Side-chain requirements of a minibinder for a Knr4/Smi1-like protein

The target is a Knr4/Smi1-like domain-containing protein from Actinomycetes.

Target sequence: MMNDLAETLPQIAASLQRLGRRTLLQSLKPGLERGEIVQQLSTAGFDSPIELHELYSWHDGTSTIDVALDDIHLFPGFYLLSLEDAIVNCLAFAADPRWGRGWLPVFANGGGDFYVIDLAPASGAVIRHFRIDEDEHPVEFSSLSDMAATLVAAFDENVFFLDPEGYLEMDDLRFASLAGQLNPTVAWWSED

Starting binder sequence: RYDKEKMKKFAQYMAQNFYDAGEITEEELEEYMTSNYFPINPPEGRFIVIDEDDKPIIKKAPQ

A model of the two together, with the target as the first chain:
């Protein structure tokens, strides 16, 4: 157990507070009770791994009404889907052969890209970056906790930053380097 | 920042998928196909609108 997701998620929120992202913090919805998480996942045909419980007991997504998408990014480009919205988006891809069985999207950009939890691997759930305009959707993190730890490090090292217009942005090359250092077993980051 | 053409293709693709799954009506599908609306959760009436300042705003349809 290398990273503790339940401990790391609040550090992401602390980083966003340091950047002055008050609308995002005010838009985070309360976490769900364990029974509700189990019920929604089971109804949709998903198992309830510990990391999904840790994620959705922390917060059930961001914002609903009259909020700018850019104001609710949890990290550059992406916001946290509520569990309900995650399941609805998963069902929308049911007939798409690019979408793997056991994929649950948890972060979305609003433009067809998602970070999905892939529950199929017997060794444990991994994180894939689904890009709607690509045919391949690589594993980018070995677990949600490894992803969250990488995001915290990116905040801490100013790889994530506010641009002059106030948008949350990232230095792509520095992020790839950092992610490769923190995730040395993930082939994605070692490709040029 | 936002590739509007890519986002519109995605919105139309997802609207078609929601319609094929029986989650929205034909009238709702046509609205997505002809508007600036991008679906998040159409059954619950949640969507994104790109306003005149190119700012994507999350909206919810009235009940």
């Amino acid at each position: 157990m290398m990273n503790d997701l339940a401990e790391t998620l609040p550090q992401i929120a602390a980083s966003l507070q340091r950047l002055g992202r008050r609308t995002l913090l005010q838009s985070l919805k309360p976490g769900l009770e364990r029974g509700e998480i189990v019920q929604q996942l089971s109804t949709a045909g998903f198992d309830s791994p510990i990391e999904l419980h840790e994620l959705y007991s922390w917060h059930d997504g961001t914002s609903t009404i009259d909020v700018a998408l850019d104001d609710i990014h949890l990290f550059p480009g992406f916001y946290l889907l509520s569990l309900e919205d995650a399941i609805v988006n998963c069902l929308a891809f049911a007939a798409d052969p690019r979408w793997g069985r056991g994929w649950l999207p948890v972060f979305a950009n609003g433009g067809g890209d998602f970070y999905v939890i892939d529950l199929a691997p017997a060794s444990g759930a991994v994180i894939r970056h689904f890009r709607i305009d690509e045919d391949e959707h690589p594993v980018e993190f070995s677990s949600l906790s490894d992803m969250a730890a990488t995001l915290v490090a990116a905040f801490d090292e100013n790889v994530f930053f506010l641009d002059p217009e106030g948008y949350l942005e990232m230095d792509d090359l520095r992020f790839a380097s950092l992610a490769g250092q923190l995730n040395p077993t993930v082939a994605w980051w070692s490709e040029d | 920042r936002y590739d509007k053409e890519k986002m519109k293709k995605f919105a139309q693709y997802m609207a078609q998928n929601f319609y094929d799954a029986g989650e929205i009506t034909e009238e709702e599908l046509e609205e997505y196909m002809t508007s600036n609306y991008f679906p998040i959760n159409p059954p619950e009436g949640r969507f994104i609108v790109i306003d005149e300042d190119d700012k994507p705003i999350i909206k919810k349809a009235p009940q």

Every statement about binding rests on a prediction, with structures and outcomes alike computed rather than measured.

The first round makes the swap R1D in the starting binder, the initial working design. R1, in the N-terminal loop, forms salt bridges with target D163 and E169 and rests against Y167. R1D is expected to leave the complex about as strong as before. D1 has no stable partner, which suggests that these salt bridges add little, and R1 stays.

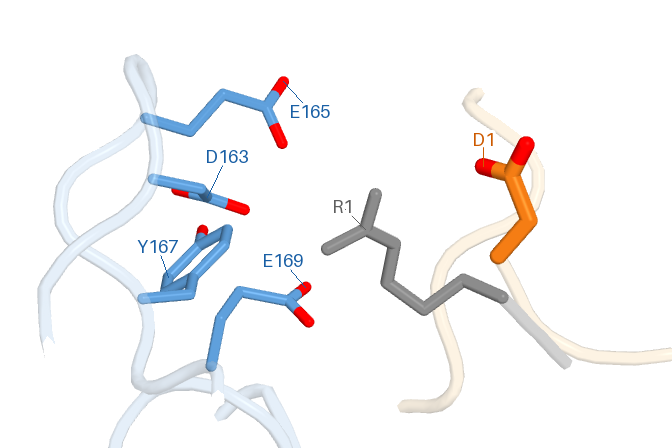
R1D, with the old side chain in gray, the new one in orange, and target D163, E165, Y167 and E169 in blue. Dashes in these pictures mark polar contacts in a single prediction; only those that persist from model to model count as bonds in the text.

Round two tests M14Y in the binder's first helix, where methionine touches target A92 and F93. The swap likely makes the binder neither tighter nor looser. Y14 keeps both contacts and hydrogen-bonds to target N89, while the backbone of binder I40 loses its bond to that residue. One bond may simply replace the other, and M14 is retained.

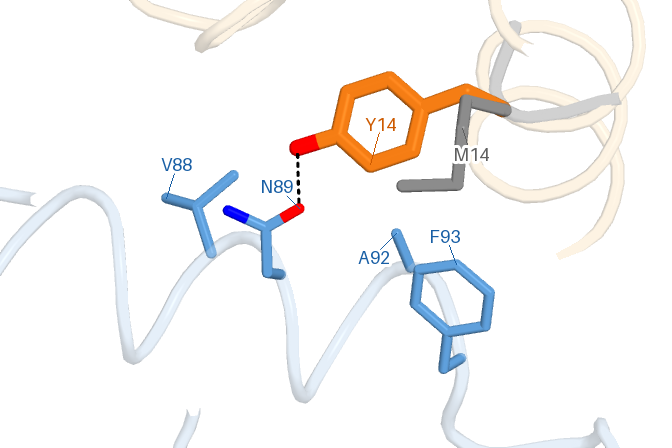
M14Y beside target V88, N89, A92 and F93.

Round three makes I58F in the binder's third strand. I58 contacts target T64 and L69, and its backbone pairs with D66 and V67. Our model estimates that the swap improves binding. F58 preserves these interactions, and its ring also reaches target V67, I72 and Y79, probably filling a largely hydrophobic patch more completely. Among other changes, binder R46 gains a hydrogen bond to target T64. I58F enters the working design.

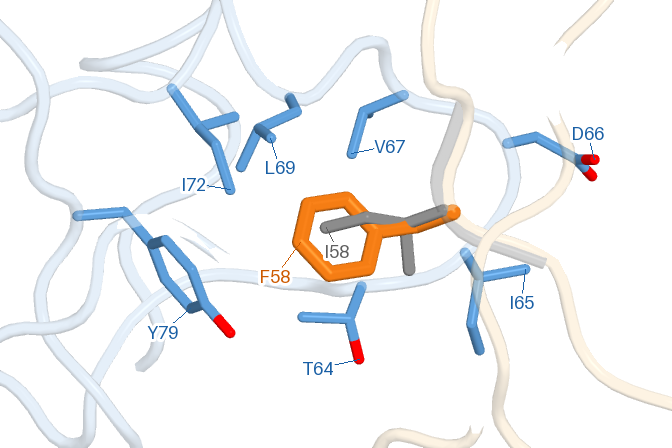
I58F among target T64, V67, L69, I72 and Y79.

Round four introduces N17S in the first helix, where asparagine touches target A92 and hydrogen-bonds to its backbone. Built from the working design, the variant is predicted to be the stronger binder. S17 makes the same contacts, and binder K6 gains a salt bridge to target D133. Serine may supply the hydrogen bond with less side chain to immobilize, though the contacts do not settle the cause. N17S is carried forward with I58F.

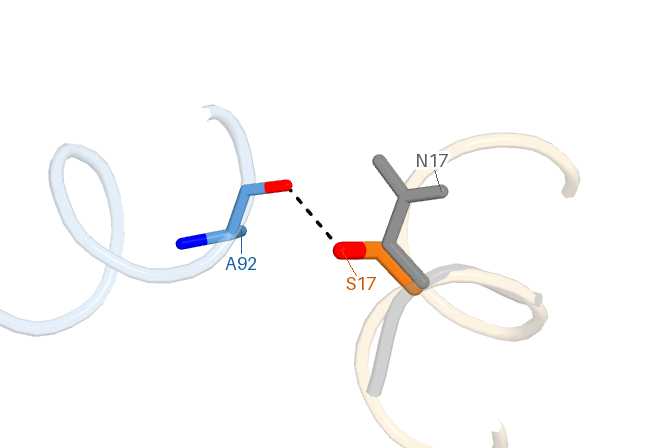
N17S next to target A92.

Round five tries F10N in the same helix. F10 lies against target F93, F114, I132 and the glycine stretch G110 to G112. Set against the working design, the variant is predicted to bind far more weakly. N10 touches I132 and hydrogen-bonds to the G111 backbone, but the other contacts vanish and the binder shifts on the target. A small amide apparently cannot replace a broad nonpolar ring, so F10 stays.

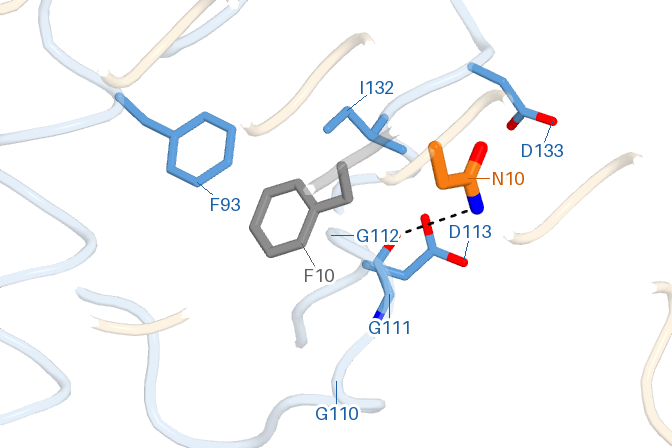
F10N with target F93, G110, G111, G112 and I132.

Round six makes P56L in the third strand, where proline touches target L69 and pairs with its backbone. P56L is expected to weaken the complex greatly. L56 retains both interactions, so the contacts leave the loss unexplained. The swap is discarded.

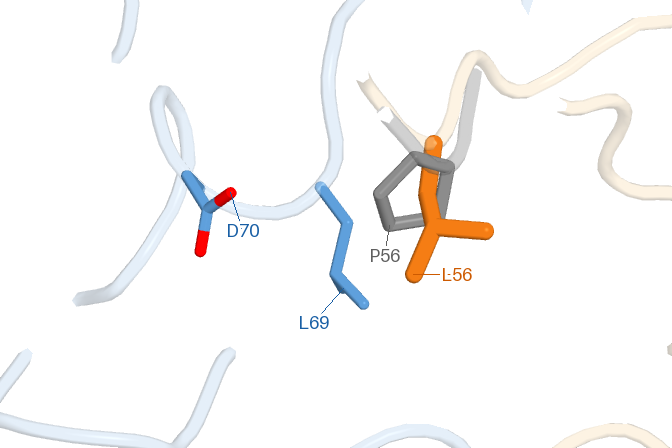
P56L near target L69 and D70.

Round seven applies F58I, restoring the original residue where the ring meets target T64, V67, L69, I72 and Y79. This likely makes the binder much looser than the working design. I58 maintains the backbone pairing, but its side chain reaches only L69. The ring's wider coverage seems to matter with S17 present too, and F58 remains.

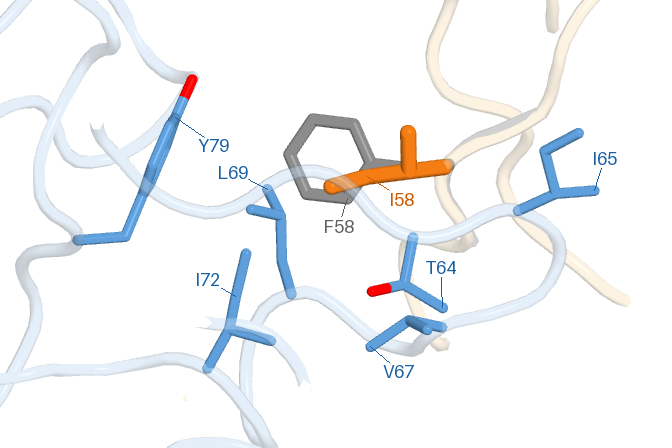
F58I among target T64, V67, L69, I72 and Y79.

Round eight tests P39V in the first strand, at a residue with no lasting target contact. Our model estimates that the swap diminishes binding. V39 likewise finds no partner, while binder N41 trades a hydrogen bond to target E84 for contact with V88. The effect may be indirect, through the shape of the strand, and P39 is kept.

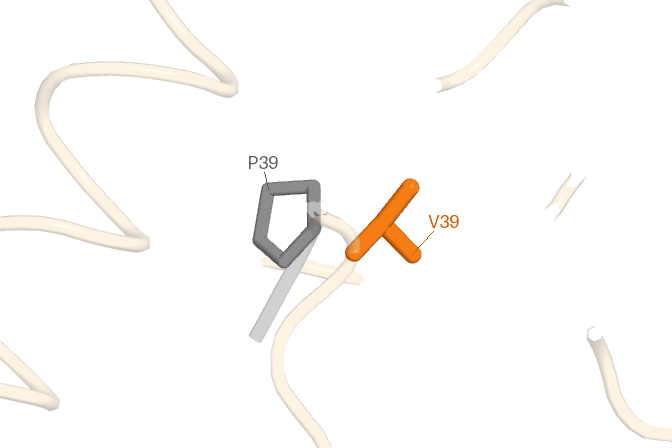
P39V, with no target residue near enough to be drawn.

Round nine introduces P56N at the proline that touches and pairs with target L69. The variant is predicted to be a far weaker binder than the working design. N56 holds on to L69, but farther along the strand binder K59 loses its salt bridge to target D66, and binder K60 loses contact with target I65. The strand may sit less well, and the swap is dropped.

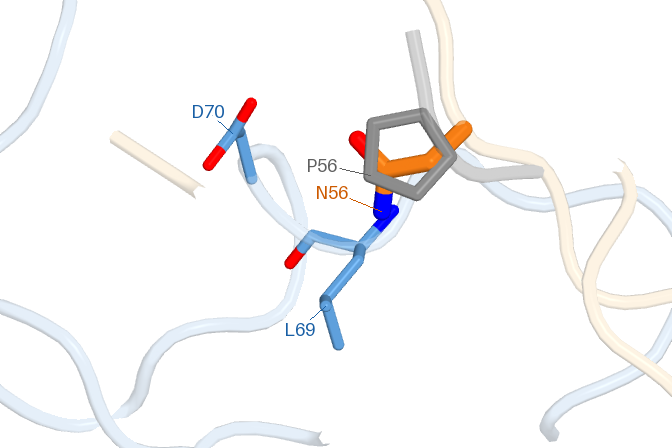
P56N near target L69 and D70.

Round ten makes P56F at the same proline beside target L69. Variant and working design are predicted to bind about equally. F56 preserves the L69 interactions, and binder Y2 now touches target L69 and D70 and hydrogen-bonds to H73. These gains might offset a cost of losing proline's rigidity that goes uncompensated with leucine or asparagine. The working design keeps P56.

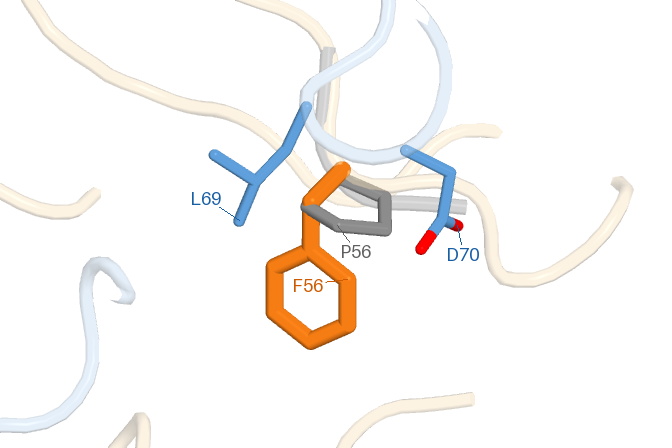
P56F near target L69 and D70.

Round eleven tries K60W in the third strand, where lysine leans on target I65. K60W is expected to weaken the complex substantially. W60 still touches I65 and no other contact changes, so the cause is unclear, although the bulky ring may be hard to accommodate. K60 stays.

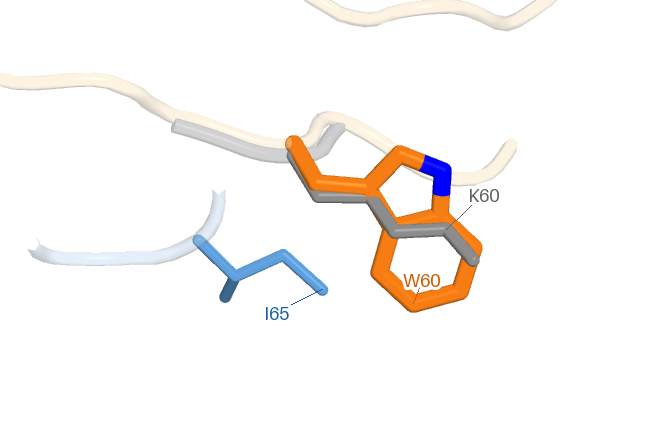
K60W beside target I65.

Round twelve tests K55Y, at a third-strand lysine that only grazes target Y167. The swap likely makes the binder much looser. Y55 hydrogen-bonds to Y167, and binder F18 gains contact with target A92. Neither explains the decline, a reminder that added contacts need not improve a prediction. The swap is not adopted.

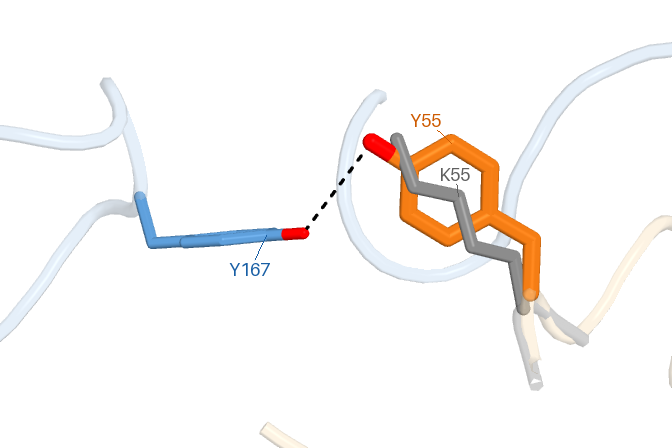
K55Y beside target Y167.

Round thirteen makes R46K in the second strand. R46 hydrogen-bonds to target T64 and forms a salt bridge with D85. Our model estimates that the swap sharply reduces binding. K46 keeps the salt bridge but loses the T64 bond and sits near the like charge of target K29. Positive charge alone appears insufficient, and R46 is retained.

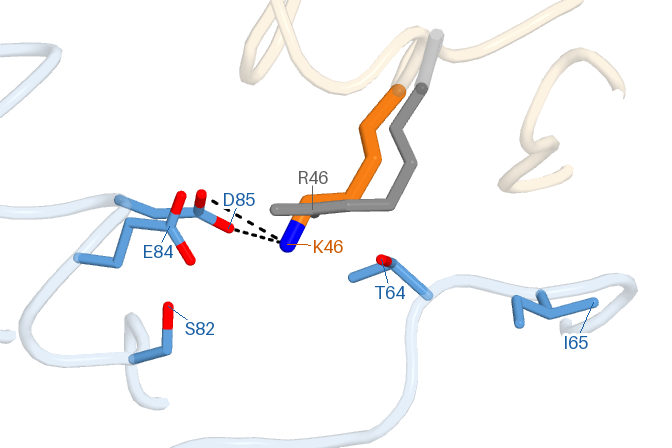
R46K with target T64, E84 and D85.

Round fourteen introduces F58M, replacing the ring that contacts target T64, V67, L69, I72 and Y79. Built from the working design, this variant is predicted to be much the weaker binder. M58 retains the backbone pairing and reaches T64 and Y79, but its side chain misses V67, L69 and I72. Like isoleucine, methionine seems to cover too little of the patch, so F58 stays.

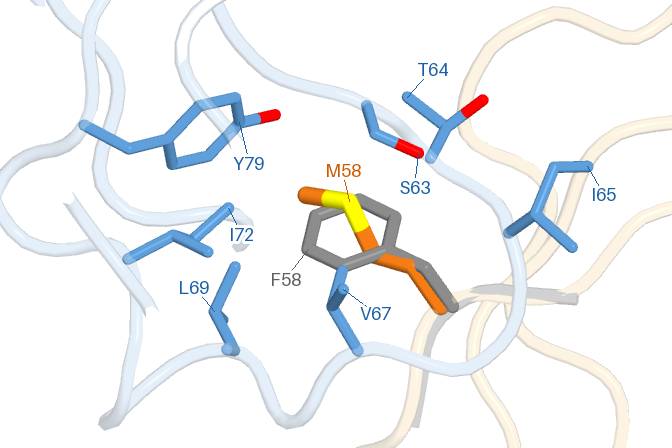
F58M among target T64, V67, L69, I72 and Y79.

Round fifteen tries R46L at the arginine that links target T64 and D85. Compared with the working design, the variant is predicted to bind far more weakly. L46 touches T64 but can form neither the hydrogen bond nor the salt bridge. Together with R46K, this suggests that the site rewards a guanidinium group able to serve both partners. The swap is rejected.

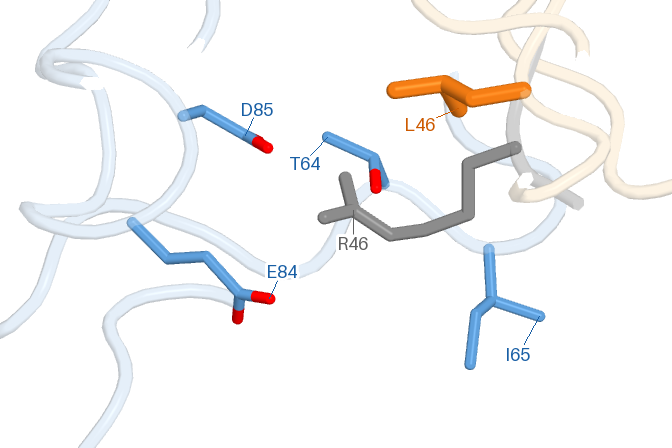
R46L with target T64, E84 and D85.

Round sixteen makes E26K in the second helix, where glutamate has no persistent contact with the target. E26K is expected to weaken the complex. K26 makes no such contact either, so the interface offers no explanation, though reversing the charge could affect the binder's own structure. E26 remains.

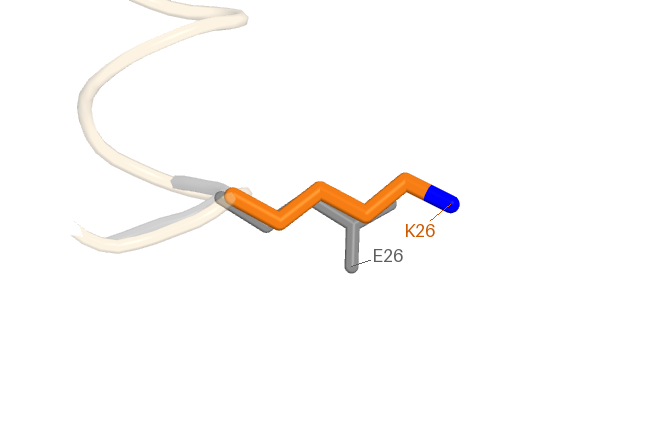
E26K, with no target residue near enough to be drawn.

Round seventeen tests M7Y in the first helix, where methionine contacts target L69 and G110. The swap likely makes the binder far looser. Y7 keeps both contacts, adds target G111 and hydrogen-bonds to the backbone of N109. These gains do not account for the result, but a rigid ring may fit here less comfortably than a flexible chain. M7 is kept.

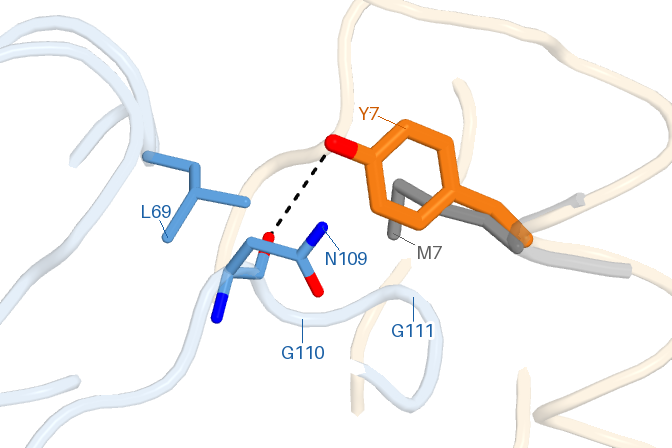
M7Y with target L69, N109, G110 and G111.

The best design overall carries I58F and N17S, and is predicted to bind far better than the starting binder.

Final binder sequence: RYDKEKMKKFAQYMAQSFYDAGEITEEELEEYMTSNYFPINPPEGRFIVIDEDDKPIFKKAPQ

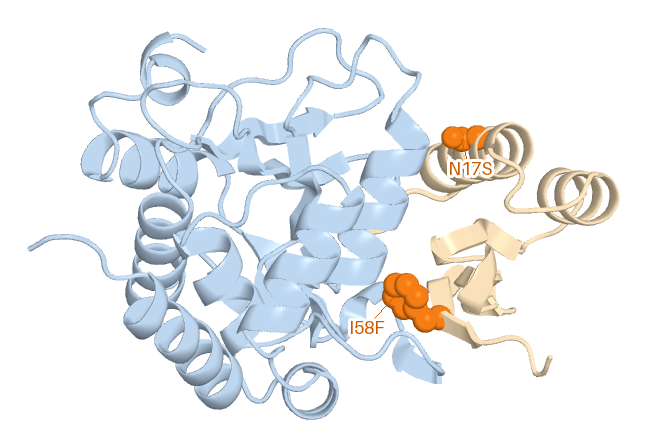
The whole final complex, with the target in pale blue, the binder in pale orange and the side chains introduced by N17S and I58F as orange spheres.

The predictions favor a binder with two aromatic anchors. Binder F10 covers the target's glycine stretch and the neighboring F93, F114 and I132, while binder F58 spans target V67, L69, I72 and Y79 from a strand that pairs with the target's backbone. Around these anchors, they favor arginine at binder position 46 to engage both target T64 and D85, serine over asparagine at 17 against target A92, and methionine over tyrosine at 7. Along the pairing strand, they support keeping lysine at 55 and 60 and proline at 56, where phenylalanine is tolerated but leucine and asparagine are not.

The same predictions argue against replacing either anchor with a smaller side chain, or placing bulky rings at binder positions 7, 55 and 60. Contacts alone are an incomplete guide: the salt bridges of binder R1 appear dispensable and a new hydrogen bond at 14 brings no net gain, whereas the swaps at P39 and E26 lower predicted binding although neither residue has a stable partner on the target.